# Swapping residues in a nanobody against a Pseudonocardia protein

The target is a pyridoxamine 5'-phosphate oxidase family protein from Pseudonocardia.

Target sequence: MTGFATSVTSPEQLAELYRPPNELVARKKIDHVDAGAAALIAASPFVLVSTSGADGRCTVSPRGGEPGFVQVLDPGRIAVPDFAGNNLLDSMRHLLGNPHVGLLFLLPGRPEVLRVEGSAVVTVDEDVLERAVDHGKRPVAAIGVTVESVFVHCSASLRRGGLWEPDSWGRVEAPTTSEVVRGHLALTEAPA

Starting nanobody, numbered sequentially along the chain: QVQLQESGGGLVQPGGSLRLSCAASGRTLSRHTVSWFRQAPGKEREFVAVALGRNGPAFYADSVQGRFTVSRDDAKNTVYLQMNSLKPEDTAVYYCAIVVKLPGGRLETYWGQGTQVTVSA

Computed backbone of the complex, before any changes:
Amino acid sequence: MTGFATSVTSPEQLAELYRPPNELVARKKIDHVDAGAAALIAASPFVLVSTSGADGRCTVSPRGGEPGFVQVLDPGRIAVPDFAGNNLLDSMRHLLGNPHVGLLFLLPGRPEVLRVEGSAVVTVDEDVLERAVDHGKRPVAAIGVTVESVFVHCSASLRRGGLWEPDSWGRVEAPTTSEVVRGHLALTEAPA
Amino acid sequence: QVQLQESGGGLVQPGGSLRLSCAASGRTLSRHTVSWFRQAPGKEREFVAVALGRNGPAFYADSVQGRFTVSRDDAKNTVYLQMNSLKPEDTAVYYCAIVVKLPGGRLETYWGQGTQVTVSA
């Protein structure tokens, strides 16, 4: 398979395609969870968790819960709980070989997204897990994040995609989840 | 259905103290984050403080950091805002709020009615 015919290969080439960055936007990044970020995390029922393994392969995993299910332990530390039967195991395996993590918090109905970046460990600290008990269920483990960067911005993509526009959510004319899964299983059953 | 009621406002001289209460009915607050906001006449509502649920820490707006403290009394289903070293610019109606996930997954913010704080000589 050939790649793409024309690609950008240097920062200088990339800079020629875009206006210079707004200095104010760069100054909006901070190195800890402040009051505003804590309030946004506490109101959020949803986060995307991005990890990559030592080989550089990335995954993004969606997680949802009660508002504030992702815990701010202090300005420098947050915890994403994992309950039995959840998909964070792949993310946790990545972190064993590469501690870098990215988090993207969404608030339904709001244009803001909150990005948190940092380094993480898989933690089983009793204090962390007991705080995260939800409806009688205790998490198996948590992703404990040491915060390095926090950045909030308004994402026009949420509005453009109609993500928070319930009146725009019509019947989707696409295969059902079961139909797609059946097709994928058919493709993976054949031995090499 | 959640109802929030603020109380404890009043008239106080600069440098004085007040303690506001946010009492809830219809839902237990201990696992919920409670936020405090204020609105001065002619201004937009502004964030003051957040008391994270599940024994989480509290965070404060820069304008009140070091002067205001939030606390909880889970037995009374109440969150407090202790306001010390009050200044005339702290004059506002103070509100507490929580975000709740309703049946069907929708998020809703519930606000109290507000309590007036006036700081004047």

All structures and changes in binding described here are predictions, not measurements.

## Val50→Tyr

Q: What does Val50→Tyr do in the binder's CDR2 loop?

A: The variant ranks far lower than its parent, the starting design, which is kept. Val50 rests against target Ala39, in a helix. With tyrosine the nanobody cannot be placed reliably, perhaps because the ring needs more room than the helix leaves.

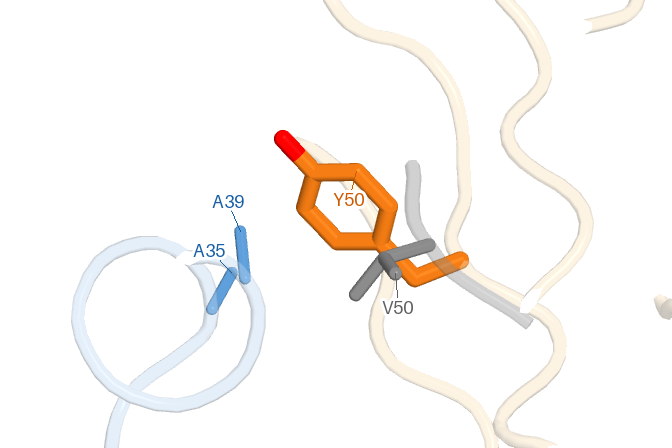
Val50→Tyr, with the old side chain gray, the new one orange, and target Ala35 and Ala39 blue. Only one of the repeated predictions is pictured each time, with dashes for its possible hydrogen bonds; the description keeps to bonds found in a majority of the models.

## Leu52→Gly

Q: How does Leu52→Gly, also in CDR2, fare?

A: It brings a large predicted loss and is dropped. Leu52 lies against target Val72, while the glycine variant has no dependable bound structure. Removing the side chain probably empties a hydrophobic space and may loosen the loop.

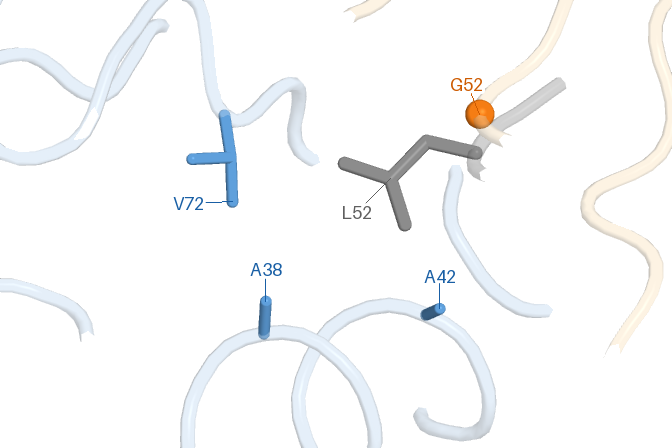
Leu52→Gly beside target Ala38, Ala42 and Val72.

## Leu52→Glu and Phe59→Trp

Q: What if CDR2 takes Leu52→Glu and Phe59→Trp together?

A: The predicted effect is strongly negative, so the parent stays. In the parent, both residues touch target Val72, and Phe59 also covers target Asp34, Ala35, Ala38 and Pro75. The variant's placement is uncertain. A buried charge or an oversized ring could be responsible, but the pair cannot show which.

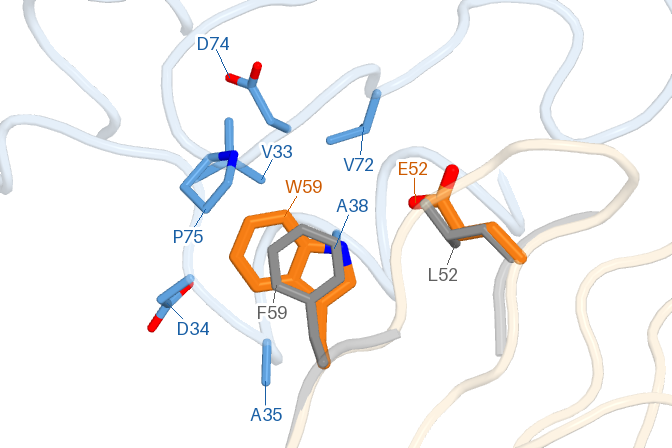
Leu52→Glu and Phe59→Trp laid onto the parent's pose, near target Asp34, Ala35, Ala38, Val72 and Pro75.

## Asn55→Arg

Q: What follows from Asn55→Arg in CDR2?

A: The variant ranks higher and becomes the parent. Asn55 only grazes target Arg131. Arg55 lies against that residue, hydrogen-bonds to it through the binder backbone, and forms a salt bridge with target Asp127. Binder Arg54 also settles against Arg131, while binder Val50 leaves target Ala39. The added contacts seem to outweigh the cost of bringing positive charges together.

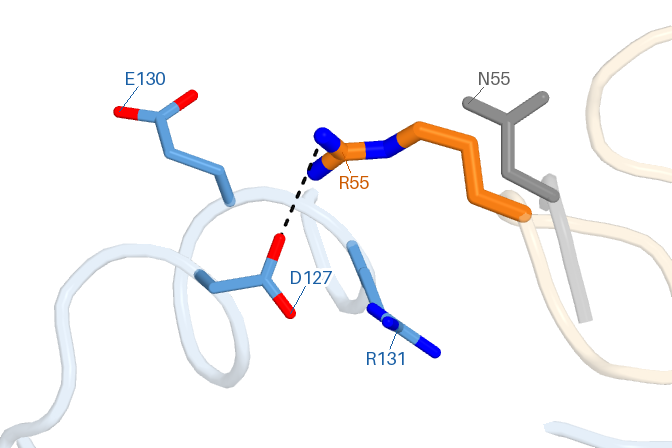
Asn55→Arg with target Asp127, Glu130 and Arg131.

## Phe59→Tyr

Q: How does adding a hydroxyl in CDR2, through Phe59→Tyr, play out?

A: The modelled interaction gets weaker, and Phe59 stays. Tyrosine keeps most of the ring's contacts and hydrogen-bonds to the backbone of target Val33, but loses target Val72. Binder Arg54 also loses its hydrogen bond to the backbone of target Ala132. The new bond may not repay the cost of taking a hydroxyl out of water.

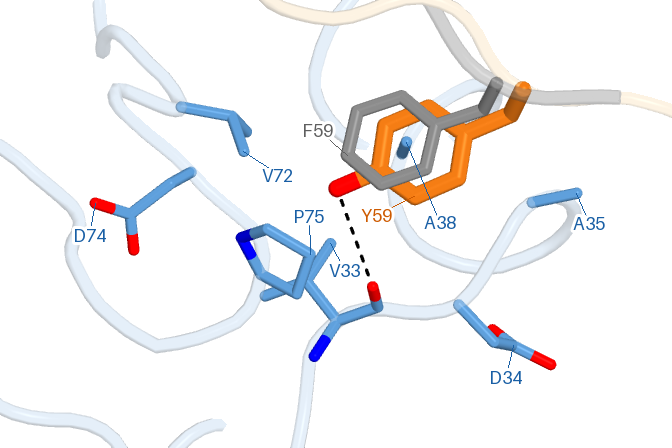
Phe59→Tyr among target Val33, Asp34, Ala35, Ala38, Val72 and Pro75.

## Pro57→Ala and Lys101→Pro

Q: What comes of pairing Pro57→Ala in CDR2 with Lys101→Pro in CDR3?

A: A large predicted loss follows, and neither swap is kept. Pro57 touches target Leu73, and Lys101 hydrogen-bonds to the backbone of target Gly65. No trustworthy complex emerges for the variant. Proline restricts backbone shape, so either removing or adding one could disturb a loop.

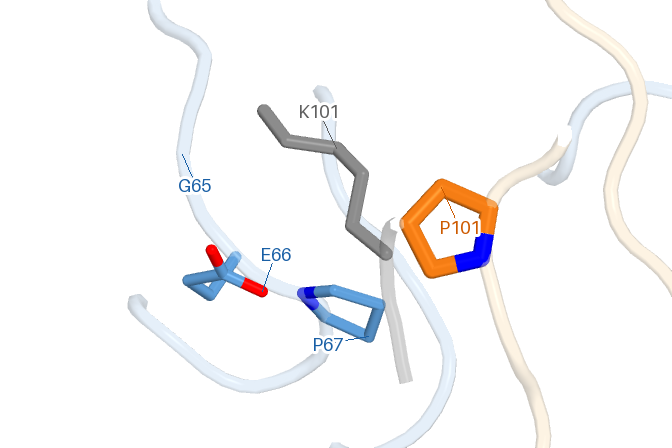
Lys101→Pro beside target Gly65, Glu66 and Pro67.

## Leu52→Ile

Q: Where does the CDR2 swap Leu52→Ile land?

A: It gives a predicted gain and is carried forward. Leucine touches target Val72, whereas isoleucine meets target Ala38. Binder Pro57 picks up Val72 and binder Lys101 gains target Pro67, although binder Arg55 stops leaning on target Arg131. Taken with the glycine variant, this suggests that the site needs hydrophobic bulk and suits a branch nearer the backbone.

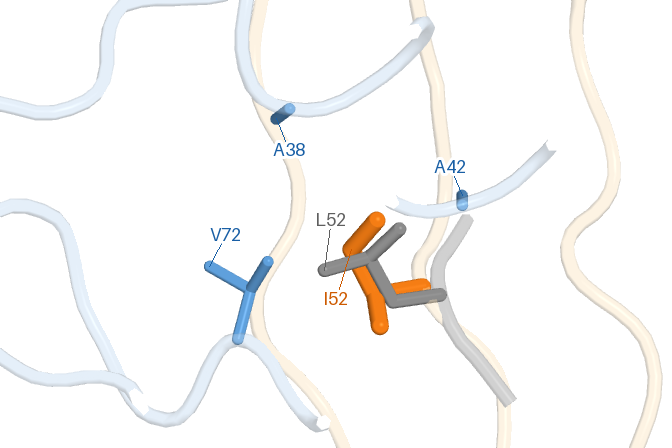
Leu52→Ile with target Ala38, Ala42 and Val72.

## Arg31→Gly

Q: What does Arg31→Gly do in CDR1?

A: The variant ranks far lower and is set aside. Arg31 hydrogen-bonds to the backbone of target Val133, but glycine makes no lasting contact. The salt bridge from binder Arg54 to target Asp134 also goes, as does packing by binder Ile52 and Lys101, though Arg54 finds the backbone of target Glu130. Arg31 may therefore help position the wider interface.

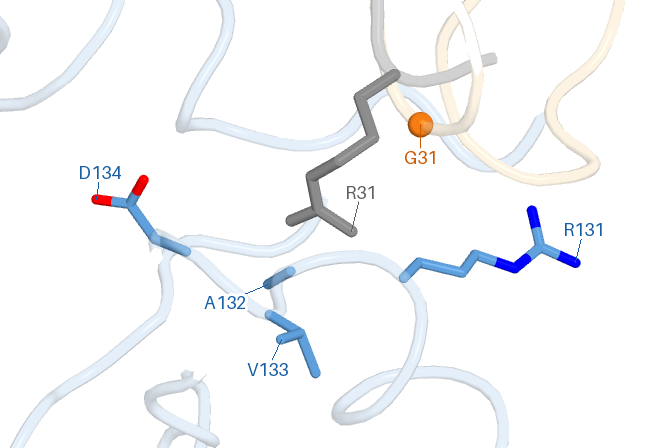
Arg31→Gly near target Arg131, Ala132, Val133 and Asp134.

## Phe59→Met

Q: What happens when Phe59→Met trades this CDR2 ring for a flexible chain?

A: The modelled interaction gets stronger, making this the parent. Methionine keeps target Asp34, Ala35, Ala38 and Pro75 and gives up Val33 and Val72. On the binder, Val50 and framework residue Phe47 now both reach target Ala39. A slimmer nonpolar side chain plausibly lets the helix sit closer. Because methionine also loses Val72, that loss alone is unlikely to explain the tyrosine result.

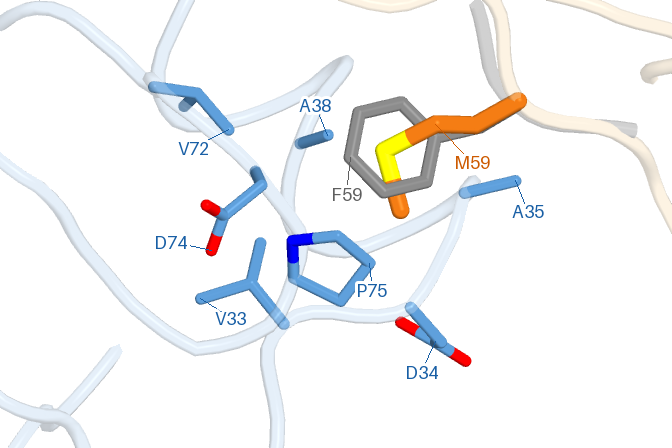
Phe59→Met among target Val33, Asp34, Ala35, Ala38, Val72 and Pro75.

## His32→Tyr

Q: How does His32→Tyr in CDR1 compare with the parent?

A: It ranks about level, and His32 stays. Neither side chain holds a contact with the target, which probably explains the indifference.

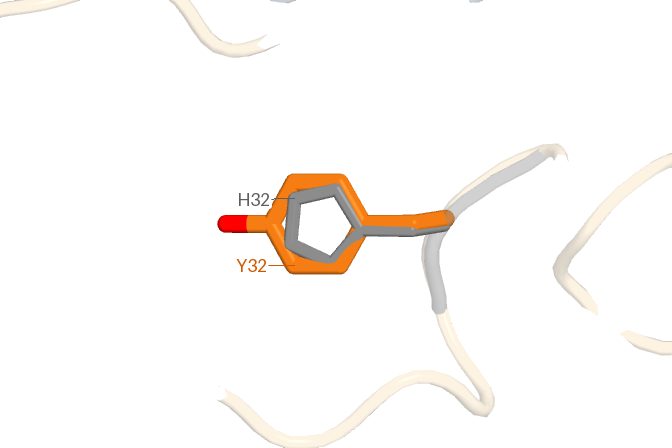
His32→Tyr, with no target residue near enough to draw.

## Gly56→Gln

Q: What is the effect of Gly56→Gln in CDR2?

A: The predicted effect is sharply negative, leaving the parent unchanged. Gly56 just brushes target Val72 and Arg131, and the glutamine variant finds no convincing position on the target. There may be no room for a side chain, or the turn may need backbone angles that glycine adopts most easily.

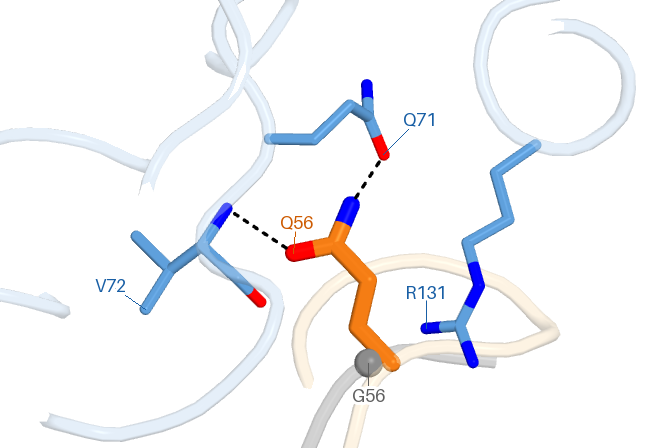
Gly56→Gln near target Gln71, Val72 and Arg131.

## Val99→Leu

Q: How does Val99→Leu fare in CDR3?

A: The variant ranks much lower and is dropped. Val99 fits against target Ala43 and Pro67, while with leucine the bound arrangement is too uncertain to read. Both residues are hydrophobic, so leucine's extra length or different branching is the likely problem.

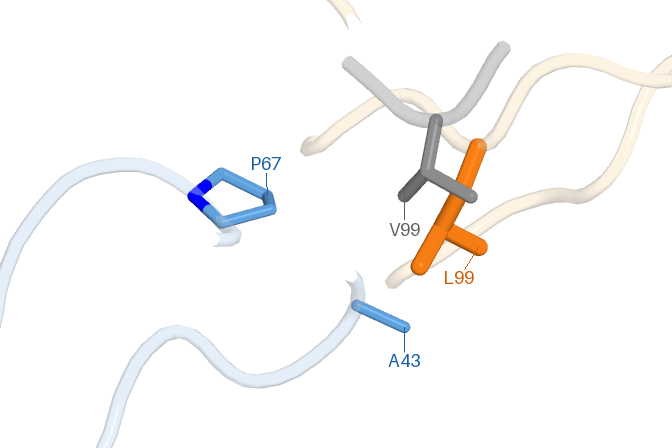
Val99→Leu beside target Ala43 and Pro67.

## Arg55→Gly and Leu107→Val

Q: What do Arg55→Gly in CDR2 and Leu107→Val in CDR3 do together?

A: Their predicted effect is positive, and both are carried forward. In this parent, Arg55 has already lost its salt bridge and retains only its backbone hydrogen bond to target Arg131, which glycine makes too. Val107 keeps leucine's contacts with target Pro45 and Pro67 but not Pro108. Less positive charge near Arg131 might help, as might a neater fit against the prolines, but neither swap can be credited alone.

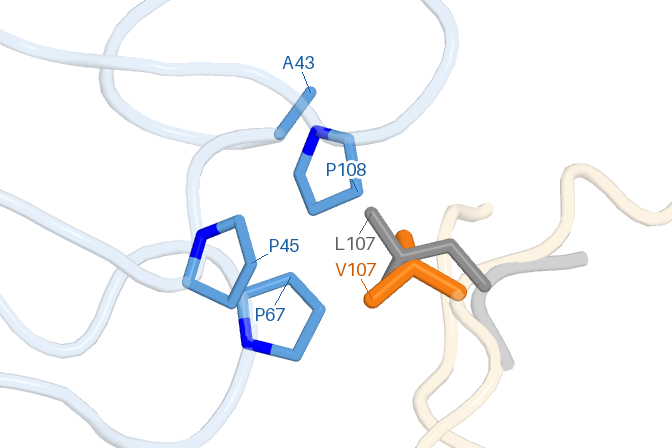
Leu107→Val with target Ala43, Pro45, Pro67 and Pro108.

## Thr33→Ile

Q: What comes of Thr33→Ile in CDR1?

A: The modelled interaction gets much weaker, so Thr33 remains. Threonine sits against target Ala42, in the helix, and the isoleucine variant yields no reliable complex. The larger side chain may crowd the helix, or the hydroxyl may have a role that the contacts do not reveal.

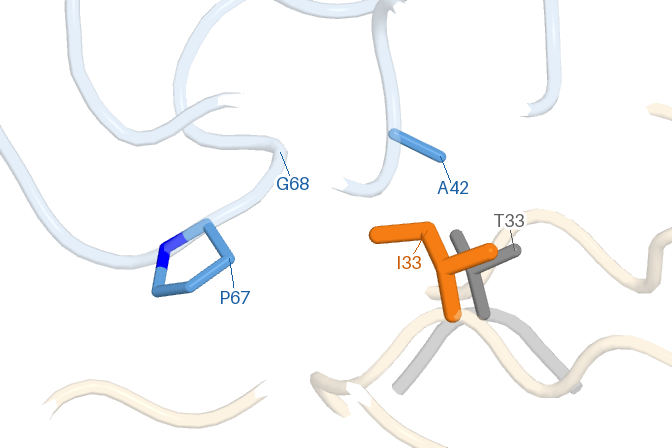
Thr33→Ile near target Ala42, Pro67 and Gly68.

## Arg54→Gln

Q: What does Arg54→Gln do in CDR2?

A: The predicted loss is large, and the parent stands. Arg54 lies along target Arg131, hydrogen-bonds to the backbone of target Ala132 and forms a salt bridge with target Asp134. Glutamine offers only a hydrogen bond to the Arg131 backbone. This part of the target appears to call for arginine's charge and reach.

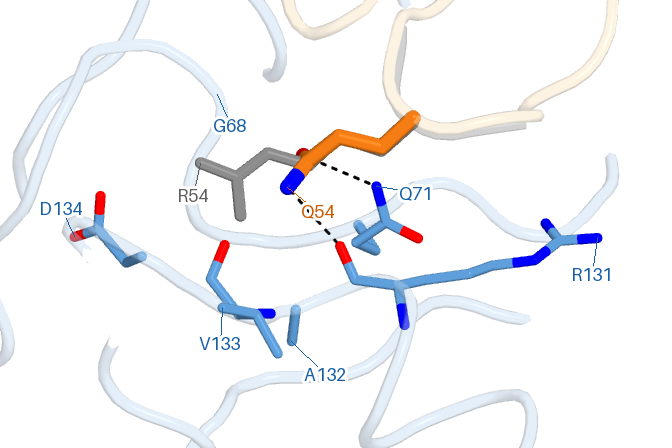
Arg54→Gln with target Arg131, Ala132, Val133 and Asp134.

## What this target wants from a binder

The best design carries Leu52→Ile, Asn55→Gly (by way of arginine), Phe59→Met and Leu107→Val. It ranks far higher than the start, and its interface is predicted with confidence.

Final sequence: QVQLQESGGGLVQPGGSLRLSCAASGRTLSRHTVSWFRQAPGKEREFVAVAIGRGGPAMYADSVQGRFTVSRDDAKNTVYLQMNSLKPEDTAVYYCAIVVKLPGGRVETYWGQGTQVTVSA

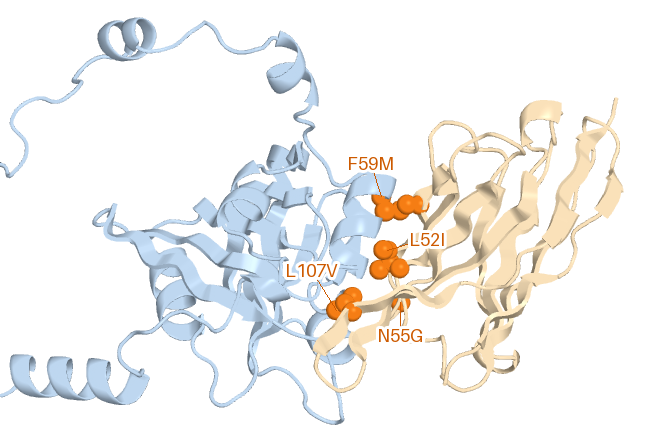
The final complex, with the target pale blue, the binder pale orange, and side chains that differ from the start as orange spheres.

The predictions favor closely fitted, mostly nonpolar side chains against the target's alanine-rich helix: binder Phe47 and Val50 at target Ala39, binder Ile52 and Met59 at target Ala38, and the small binder Thr33 at target Ala42. Binder Pro57 covers target Val72 and Leu73, and compact valines at binder positions 99 and 107 meet target Pro67.

For polar contacts, they favor arginine at binder positions 31 and 54, engaging the backbone of target Val133 and the charge of target Asp134, respectively. Binder Lys101 bonds to the backbone of target Gly65, while binder Gly53 and Gly55 use their own backbones to reach target Gln71 and Arg131.

On the binder, they argue against the larger residues tried at 33, 50, 56 and 99, glycine at 31 or 52, tyrosine at 59 and glutamine at 54. Glu52 with Trp59, and Ala57 with Pro101, are disfavored as pairs. Across the nonpolar surface, the predictions favor a matching shape over added bulk.